Substitutions in a nanobody against a cupin domain

The target was a cupin type-2 domain-containing protein: MVSLQSLDDLEGEPHAELFPGEEPQTIRLSLDEGEEIAPHQHPDRQIVFHQLSGAVDVTLGEETYELSPGDVARFDGDQYVSPKARSDSEALLVLAPREE

The starting nanobody, numbered sequentially along its chain, was: QVQLVESGGGLVQAGGSLRLSCAASGSVSGILYMGWYRQAPGKQRELVAAITNDGIPHYADSVKGRFTISRDNAKNTVYLQMNSLKPGDTAVYYCNLLSESDLGLNSYWGQGTQVTVSS

Modelled complex:
Amino acid sequence: MVSLQSLDDLEGEPHAELFPGEEPQTIRLSLDEGEEIAPHQHPDRQIVFHQLSGAVDVTLGEETYELSPGDVARFDGDQYVSPKARSDSEALLVLAPREE
Amino acid sequence: QVQLVESGGGLVQAGGSLRLSCAASGSVSGILYMGWYRQAPGKQRELVAAITNDGIPHYADSVKGRFTISRDNAKNTVYLQMNSLKPGDTAVYYCNLLSESDLGLNSYWGQGTQVTVSS
């Protein structure tokens, strides 16, 4: 059995769930230029952040990483994360359970 | 659904103080943070301050040392104490709440409250 979703069919900003209630949690992140999400944690998660369009600065703790289309970052959700869009942006986020 | 109600905005002279409140009503679970953004005419909305569910604050550089965010978990209410106000702090201030539930991440916004700082 496959769950299939097109990103363009989703509703919701800045976050839209692809498969509500299912693991791994899969989210489309949409940010307008200059838009920022306050620092927060996703406890007990490992995060894959796949930049699809536009550029986003992702701050993890005290360090900031610029993601361009095609870049993929993987980081621990116990860190404080704060994305800020340099331009109108979309990314695909997968929040997987942490082992142990 | 969650509704956010802001209060405490108004007109104040430079150097003055205001305290904003924002109460969340409705069934709220999984709060990741509550905080404040602001938007001045012709500018993009910017983060001002946020506080996590466990009480960790974050501030924009432009307000550090002047603004203090705090939270009453029993009331799901966040406060922004704004001291030493400057004309550049003039904006509509929006309360913002990010939560995670079984249905995913949800961002909620208040209607905004005007803060005007006169020189």

Every structure and binding outcome here was computed, not measured.

We began with G104→A + L105→W in the binder's CDR3. G104 had only grazed target E17 and Q25, while L105 lay against target H15, I27 and H42 and hydrogen-bonded through its backbone to E17. The predicted outcome, relative to the starting design, was a loss. Tryptophan kept the packing and reached target L95, but the backbone bond disappeared, perhaps because the large ring displaced the loop.

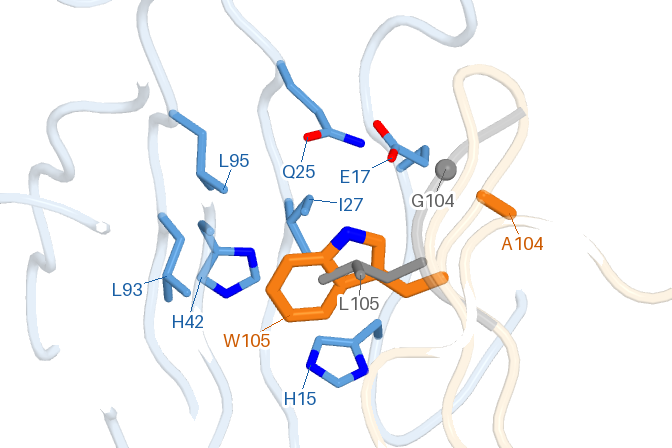
G104→A + L105→W near target H15, E17, I27 and H42, with old side chains gray, new ones orange and target residues blue. These views use one predicted model apiece and draw its polar contacts as dashes; only those that persist from model to model count as bonds in the text.

Next came G104→Q alone, at that same lightly touching glycine. The prediction was that it strengthened binding, and it became the incumbent, our best design so far. Glutamine was long enough to rest against target E17. Binder L103 also settled onto target G21 and E22, and binder R45 formed a salt bridge with target E35, so the benefit may have extended beyond one side chain.

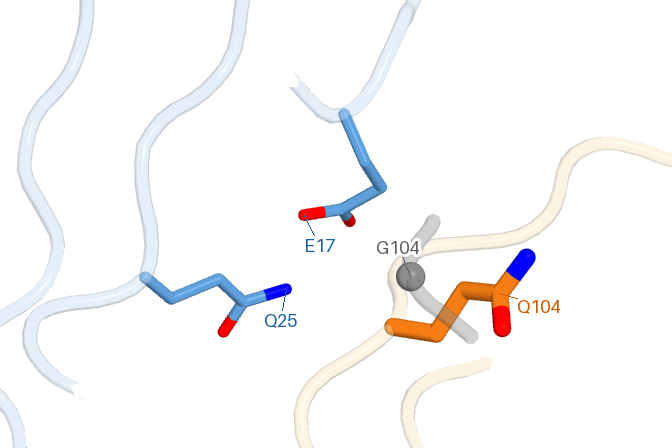
G104→Q with target E17 and Q25.

Then we had T52→D + L98→A. Binder T52, in CDR2, had leaned on target Y80, and L98, in CDR3, on target H15 and H40. This mutant's modelled grip was looser than the incumbent's. Aspartate added a hydrogen bond to Y80, but alanine made no lasting contact. I suspect that losing leucine's bulk outweighed the new bond.

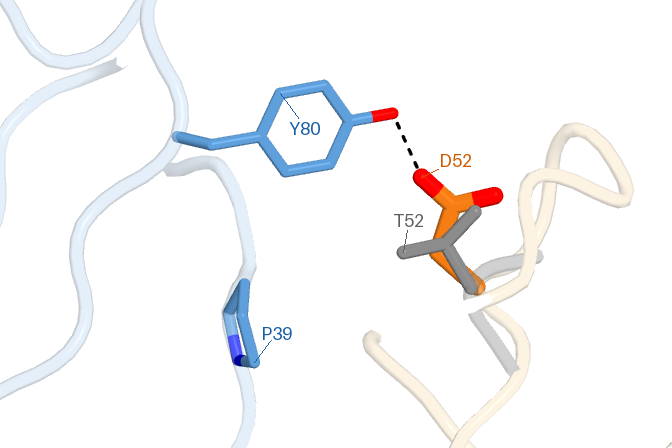
T52→D with target P39 and Y80.

In I56→V + E100→N, both binder residues had been marginal: I56 brushed target Y80, and E100 brushed target Q25 and H42. The computed outcome was a gain, and both substitutions were carried forward. Valine packed against Y80, asparagine hydrogen-bonded to Q25, and binder Q44 picked up target G34. Shorter side chains apparently fitted better, though we could not divide the credit.

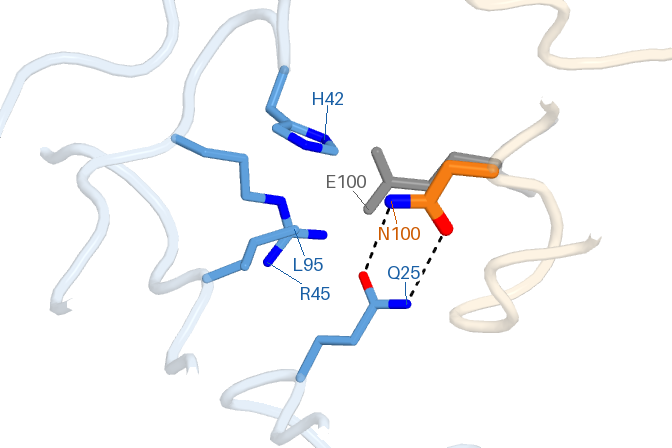
E100→N with target Q25, H42, R45 and L95.

L32→I + N100→K changed the CDR1 leucine resting on target H40 and the asparagine bonded to target Q25. The pair was expected to weaken binding greatly. Both contacts survived, but lysine brought its positive charge close to target R45, a likely repulsion. Farther away, binder D54 lost a hydrogen bond to target Y80, and V56 lost its packing there.

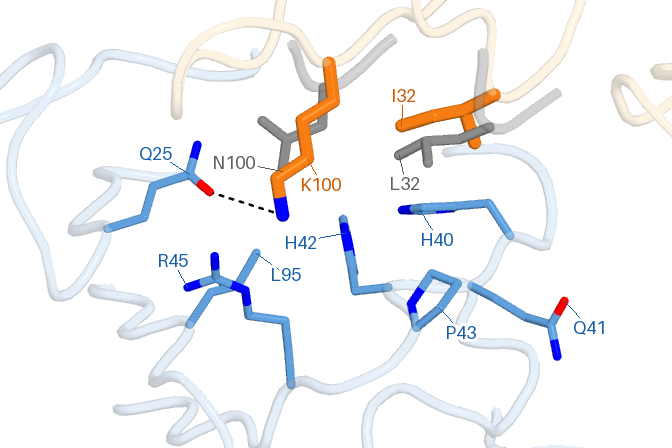
L32→I + N100→K near target Q25, H40 and R45.

N100→S tested that same partner of target Q25 by itself. The predicted grip was looser than before. Serine, probably too short to reach, held no steady contact. The backbone of binder L103 bonded to Q25 instead, which apparently did not compensate.

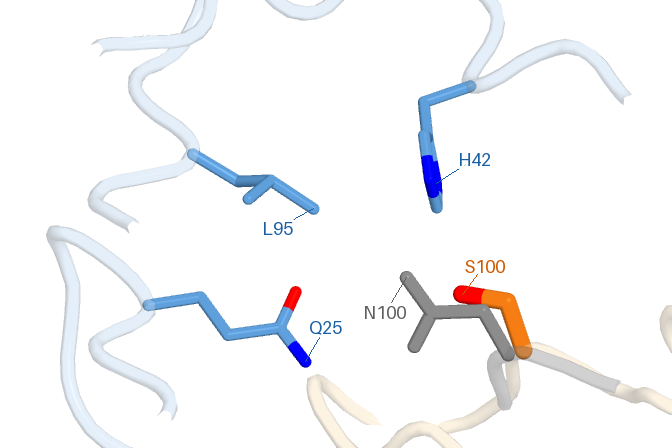
N100→S with target Q25, H42 and L95.

We moved to H58→F + S107→T. Binder H58 had sat against target P39 and Y80, and S107 had skimmed target P14. Against the incumbent, the modelled result was a gain, and this mutant took its place. Phenylalanine kept both partners, while threonine packed onto P14. Either could have helped, since each offered more nonpolar surface to the target's rings.

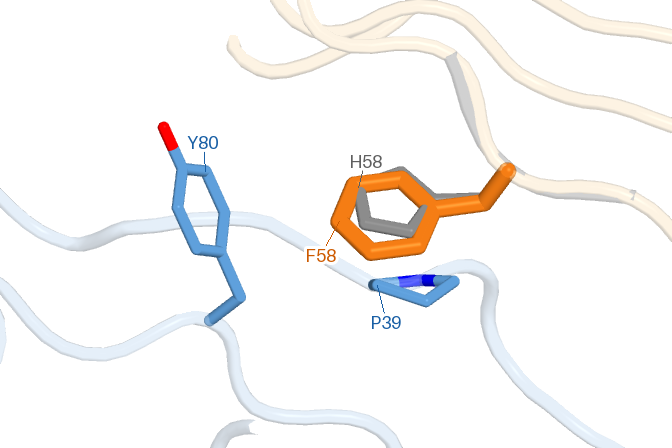
H58→F with target P39 and Y80.

L98→R replaced the binder leucine lying against target H15 and H40. The prediction here was weaker binding. Arginine left both histidines for target P14 and I37, and other contacts fell away, including binder Q104's with target E17. A long, charged chain seemed a poor substitute for compact packing.

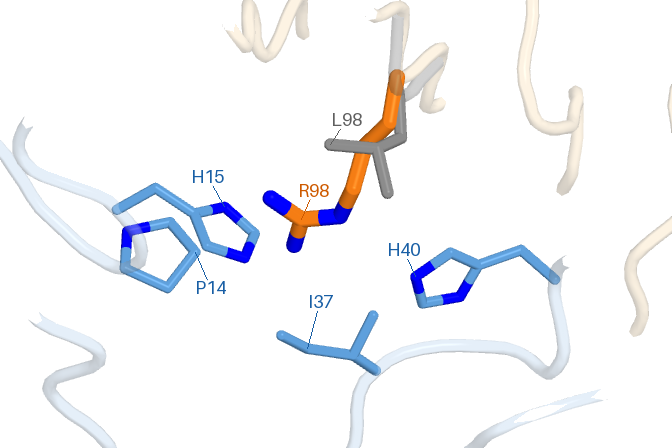
L98→R with target P14, H15, I37 and H40.

D54→Q + L103→K altered the binder aspartate bonded to target Y80 and the leucine spread across target G21, E22, E23 and Q25. The computed hold on the target loosened. Glutamine only grazed target Q41 and Y80. Lysine kept leucine's partners but formed no salt bridge with the glutamates, so perhaps nothing repaid the lost hydrogen bond.

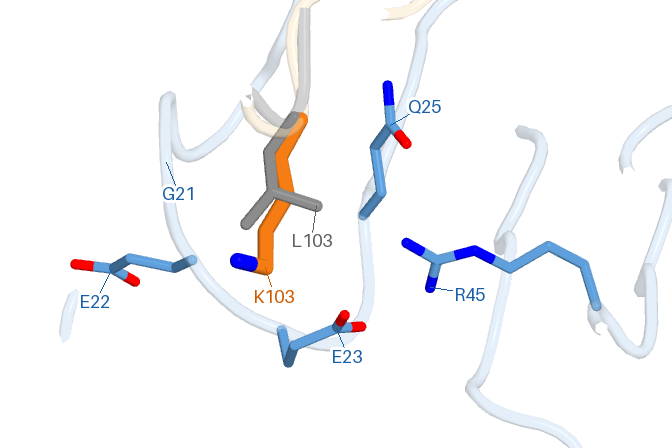
L103→K with target G21, E22, E23, Q25 and R45.

With L32→H + L103→V, we revisited the binder leucines on target H40 and on the target loop around E22. The predicted outcome was a large loss. Yet the packing remained, histidine gained a hydrogen bond to target H42, and valine bonded backbone to backbone with target G21. The contacts did not explain this result.

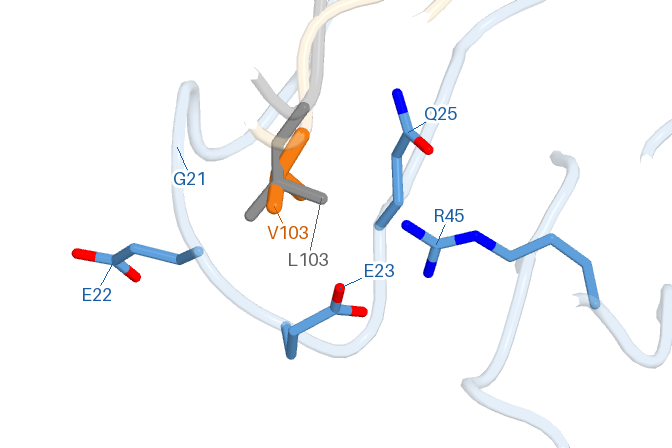
L103→V with target G21, E22, E23, Q25 and R45.

L32→I + L98→F changed two binder leucines that shared target H40, with L98 also touching H15. Binding was predicted to weaken. Both kept their partners, and phenylalanine added target H42, but binder T52, D54 and V56 all lost hold of target Y80. The earlier mutant containing L32→I had also slipped at Y80, which made me suspect the branched isoleucine, though it was never tested alone.

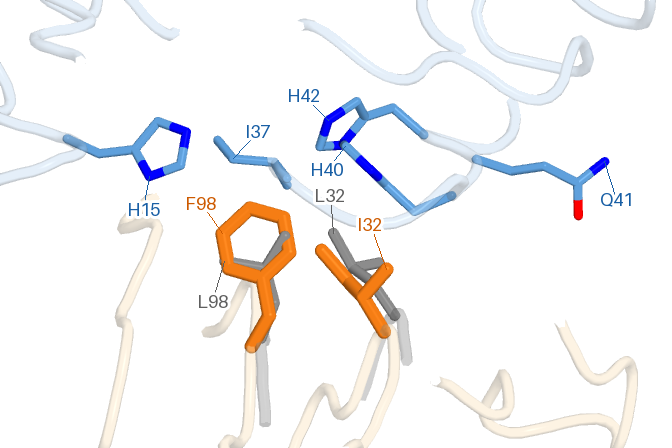
L32→I + L98→F near target H15, H40 and H42.

Y33→F removed the hydroxyl from a CDR1 tyrosine lying on target I37, A38 and H40. The modelled grip was about as tight as before, and the incumbent stayed. Phenylalanine touched the same residues, suggesting that the ring did the work.

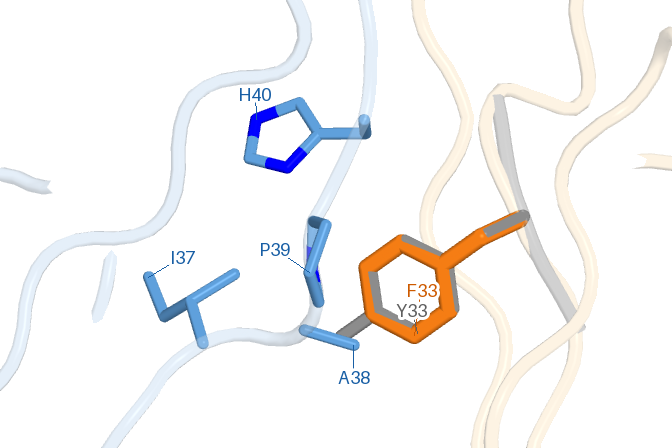
Y33→F with target I37, A38, P39 and H40.

In F58→V + L103→N, the binder's phenylalanine had covered target P39 and Y80, and its leucine target G21, E22, E23 and Q25. The computed outcome was a loss. Asparagine made hydrogen bonds to target G21, E22, E23 and R45, but valine no longer reached Y80, and binder Q104 left target E17. Polar bonds must compete with water, and these may not have repaid the missing packing.

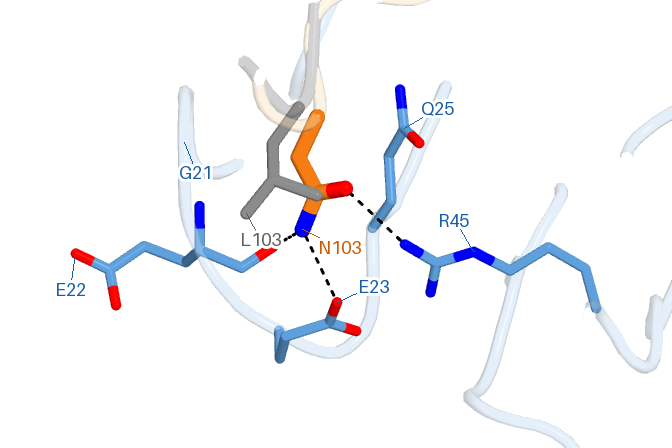
L103→N with target G21, E22, E23, Q25 and R45.

V56→P + L103→I replaced the binder valine on target Y80 and the same loop-covering leucine. The pair was expected to weaken binding. Isoleucine kept leucine's partners and added a backbone bond to target G21. Proline, however, scarcely met Y80, and binder D54 lost its bond there, possibly because the rigid ring reshaped CDR2.

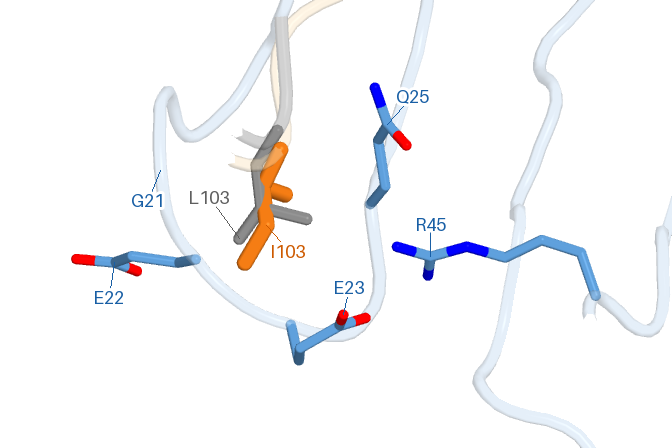
L103→I with target G21, E22, E23, Q25 and R45.

L98→Y + L103→Q exchanged the binder leucines on target H15 and H40 and on the loop around target E22. The predicted grip was much looser. Tyrosine hydrogen-bonded to H15 and reached target I37, and glutamine bonded to target G21 and E23, while binder Q104 again lost target E17. Burying polar groups may have been costly, but the contacts hardly accounted for so large a drop.

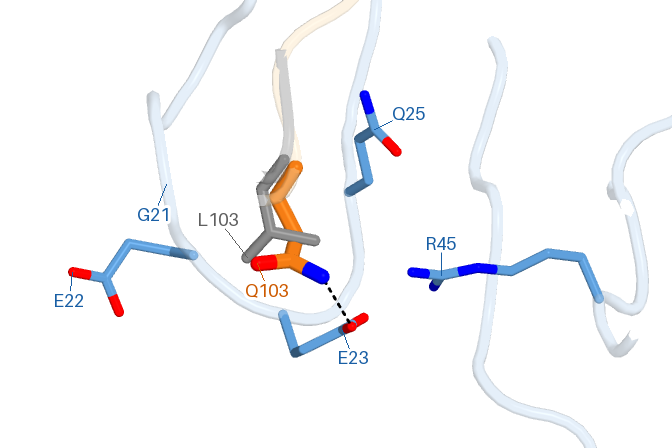
L103→Q with target G21, E22, E23, Q25 and R45.

N100→L put a similarly sized nonpolar group in place of the binder asparagine bonded to target Q25. Relative to the incumbent, the modelled outcome was a loss. Leucine hardly touched Q25, and binder Q44 slipped off target G34. As with serine, binder L103's backbone bonded to Q25, yet that seemed no substitute for asparagine's amide.

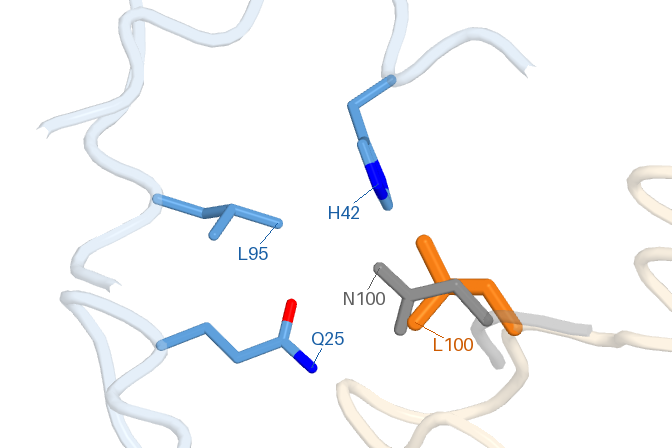
N100→L with target Q25, H42 and L95.

The best design overall therefore carried I56→V + H58→F + E100→N + G104→Q + S107→T. It was predicted to bind far better than the start, with a confidently modelled interface.

Its sequence was: QVQLVESGGGLVQAGGSLRLSCAASGSVSGILYMGWYRQAPGKQRELVAAITNDGVPFYADSVKGRFTISRDNAKNTVYLQMNSLKPGDTAVYYCNLLSNSDLQLNTYWGQGTQVTVSS

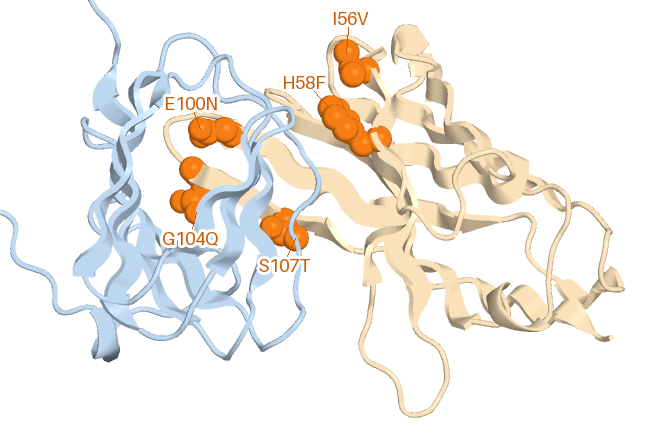
The final complex, with the target pale blue, the binder pale orange and the side chains that differ from the start as orange spheres.

So what did this target want? The predictions favored a CDR3 with leucines at 98 and 105 against the target's histidines, a neutral amide at 100 for target Q25, glutamine at 104 for target E17, and threonine at 107 on target P14. They favored surrounding target Y80 with binder T52, a hydrogen-bonding D54, a compact V56 and an aromatic F58. Binder position 33 accepted either tyrosine or phenylalanine. The framework contributed too, with binder Y37 and Q44 bonding to the target's backbone and L47 packing on target E36 and A38, although these were never varied.

The predictions argued against positive charge near target R45, against smaller, bulkier or charged residues at binder 98, and against anything that loosened the hold on target Y80. They also favored keeping binder L32 and L103, though those were only ever replaced in pairs of substitutions. Extra hydrogen bonds were no reason by themselves to give up a well-seated leucine.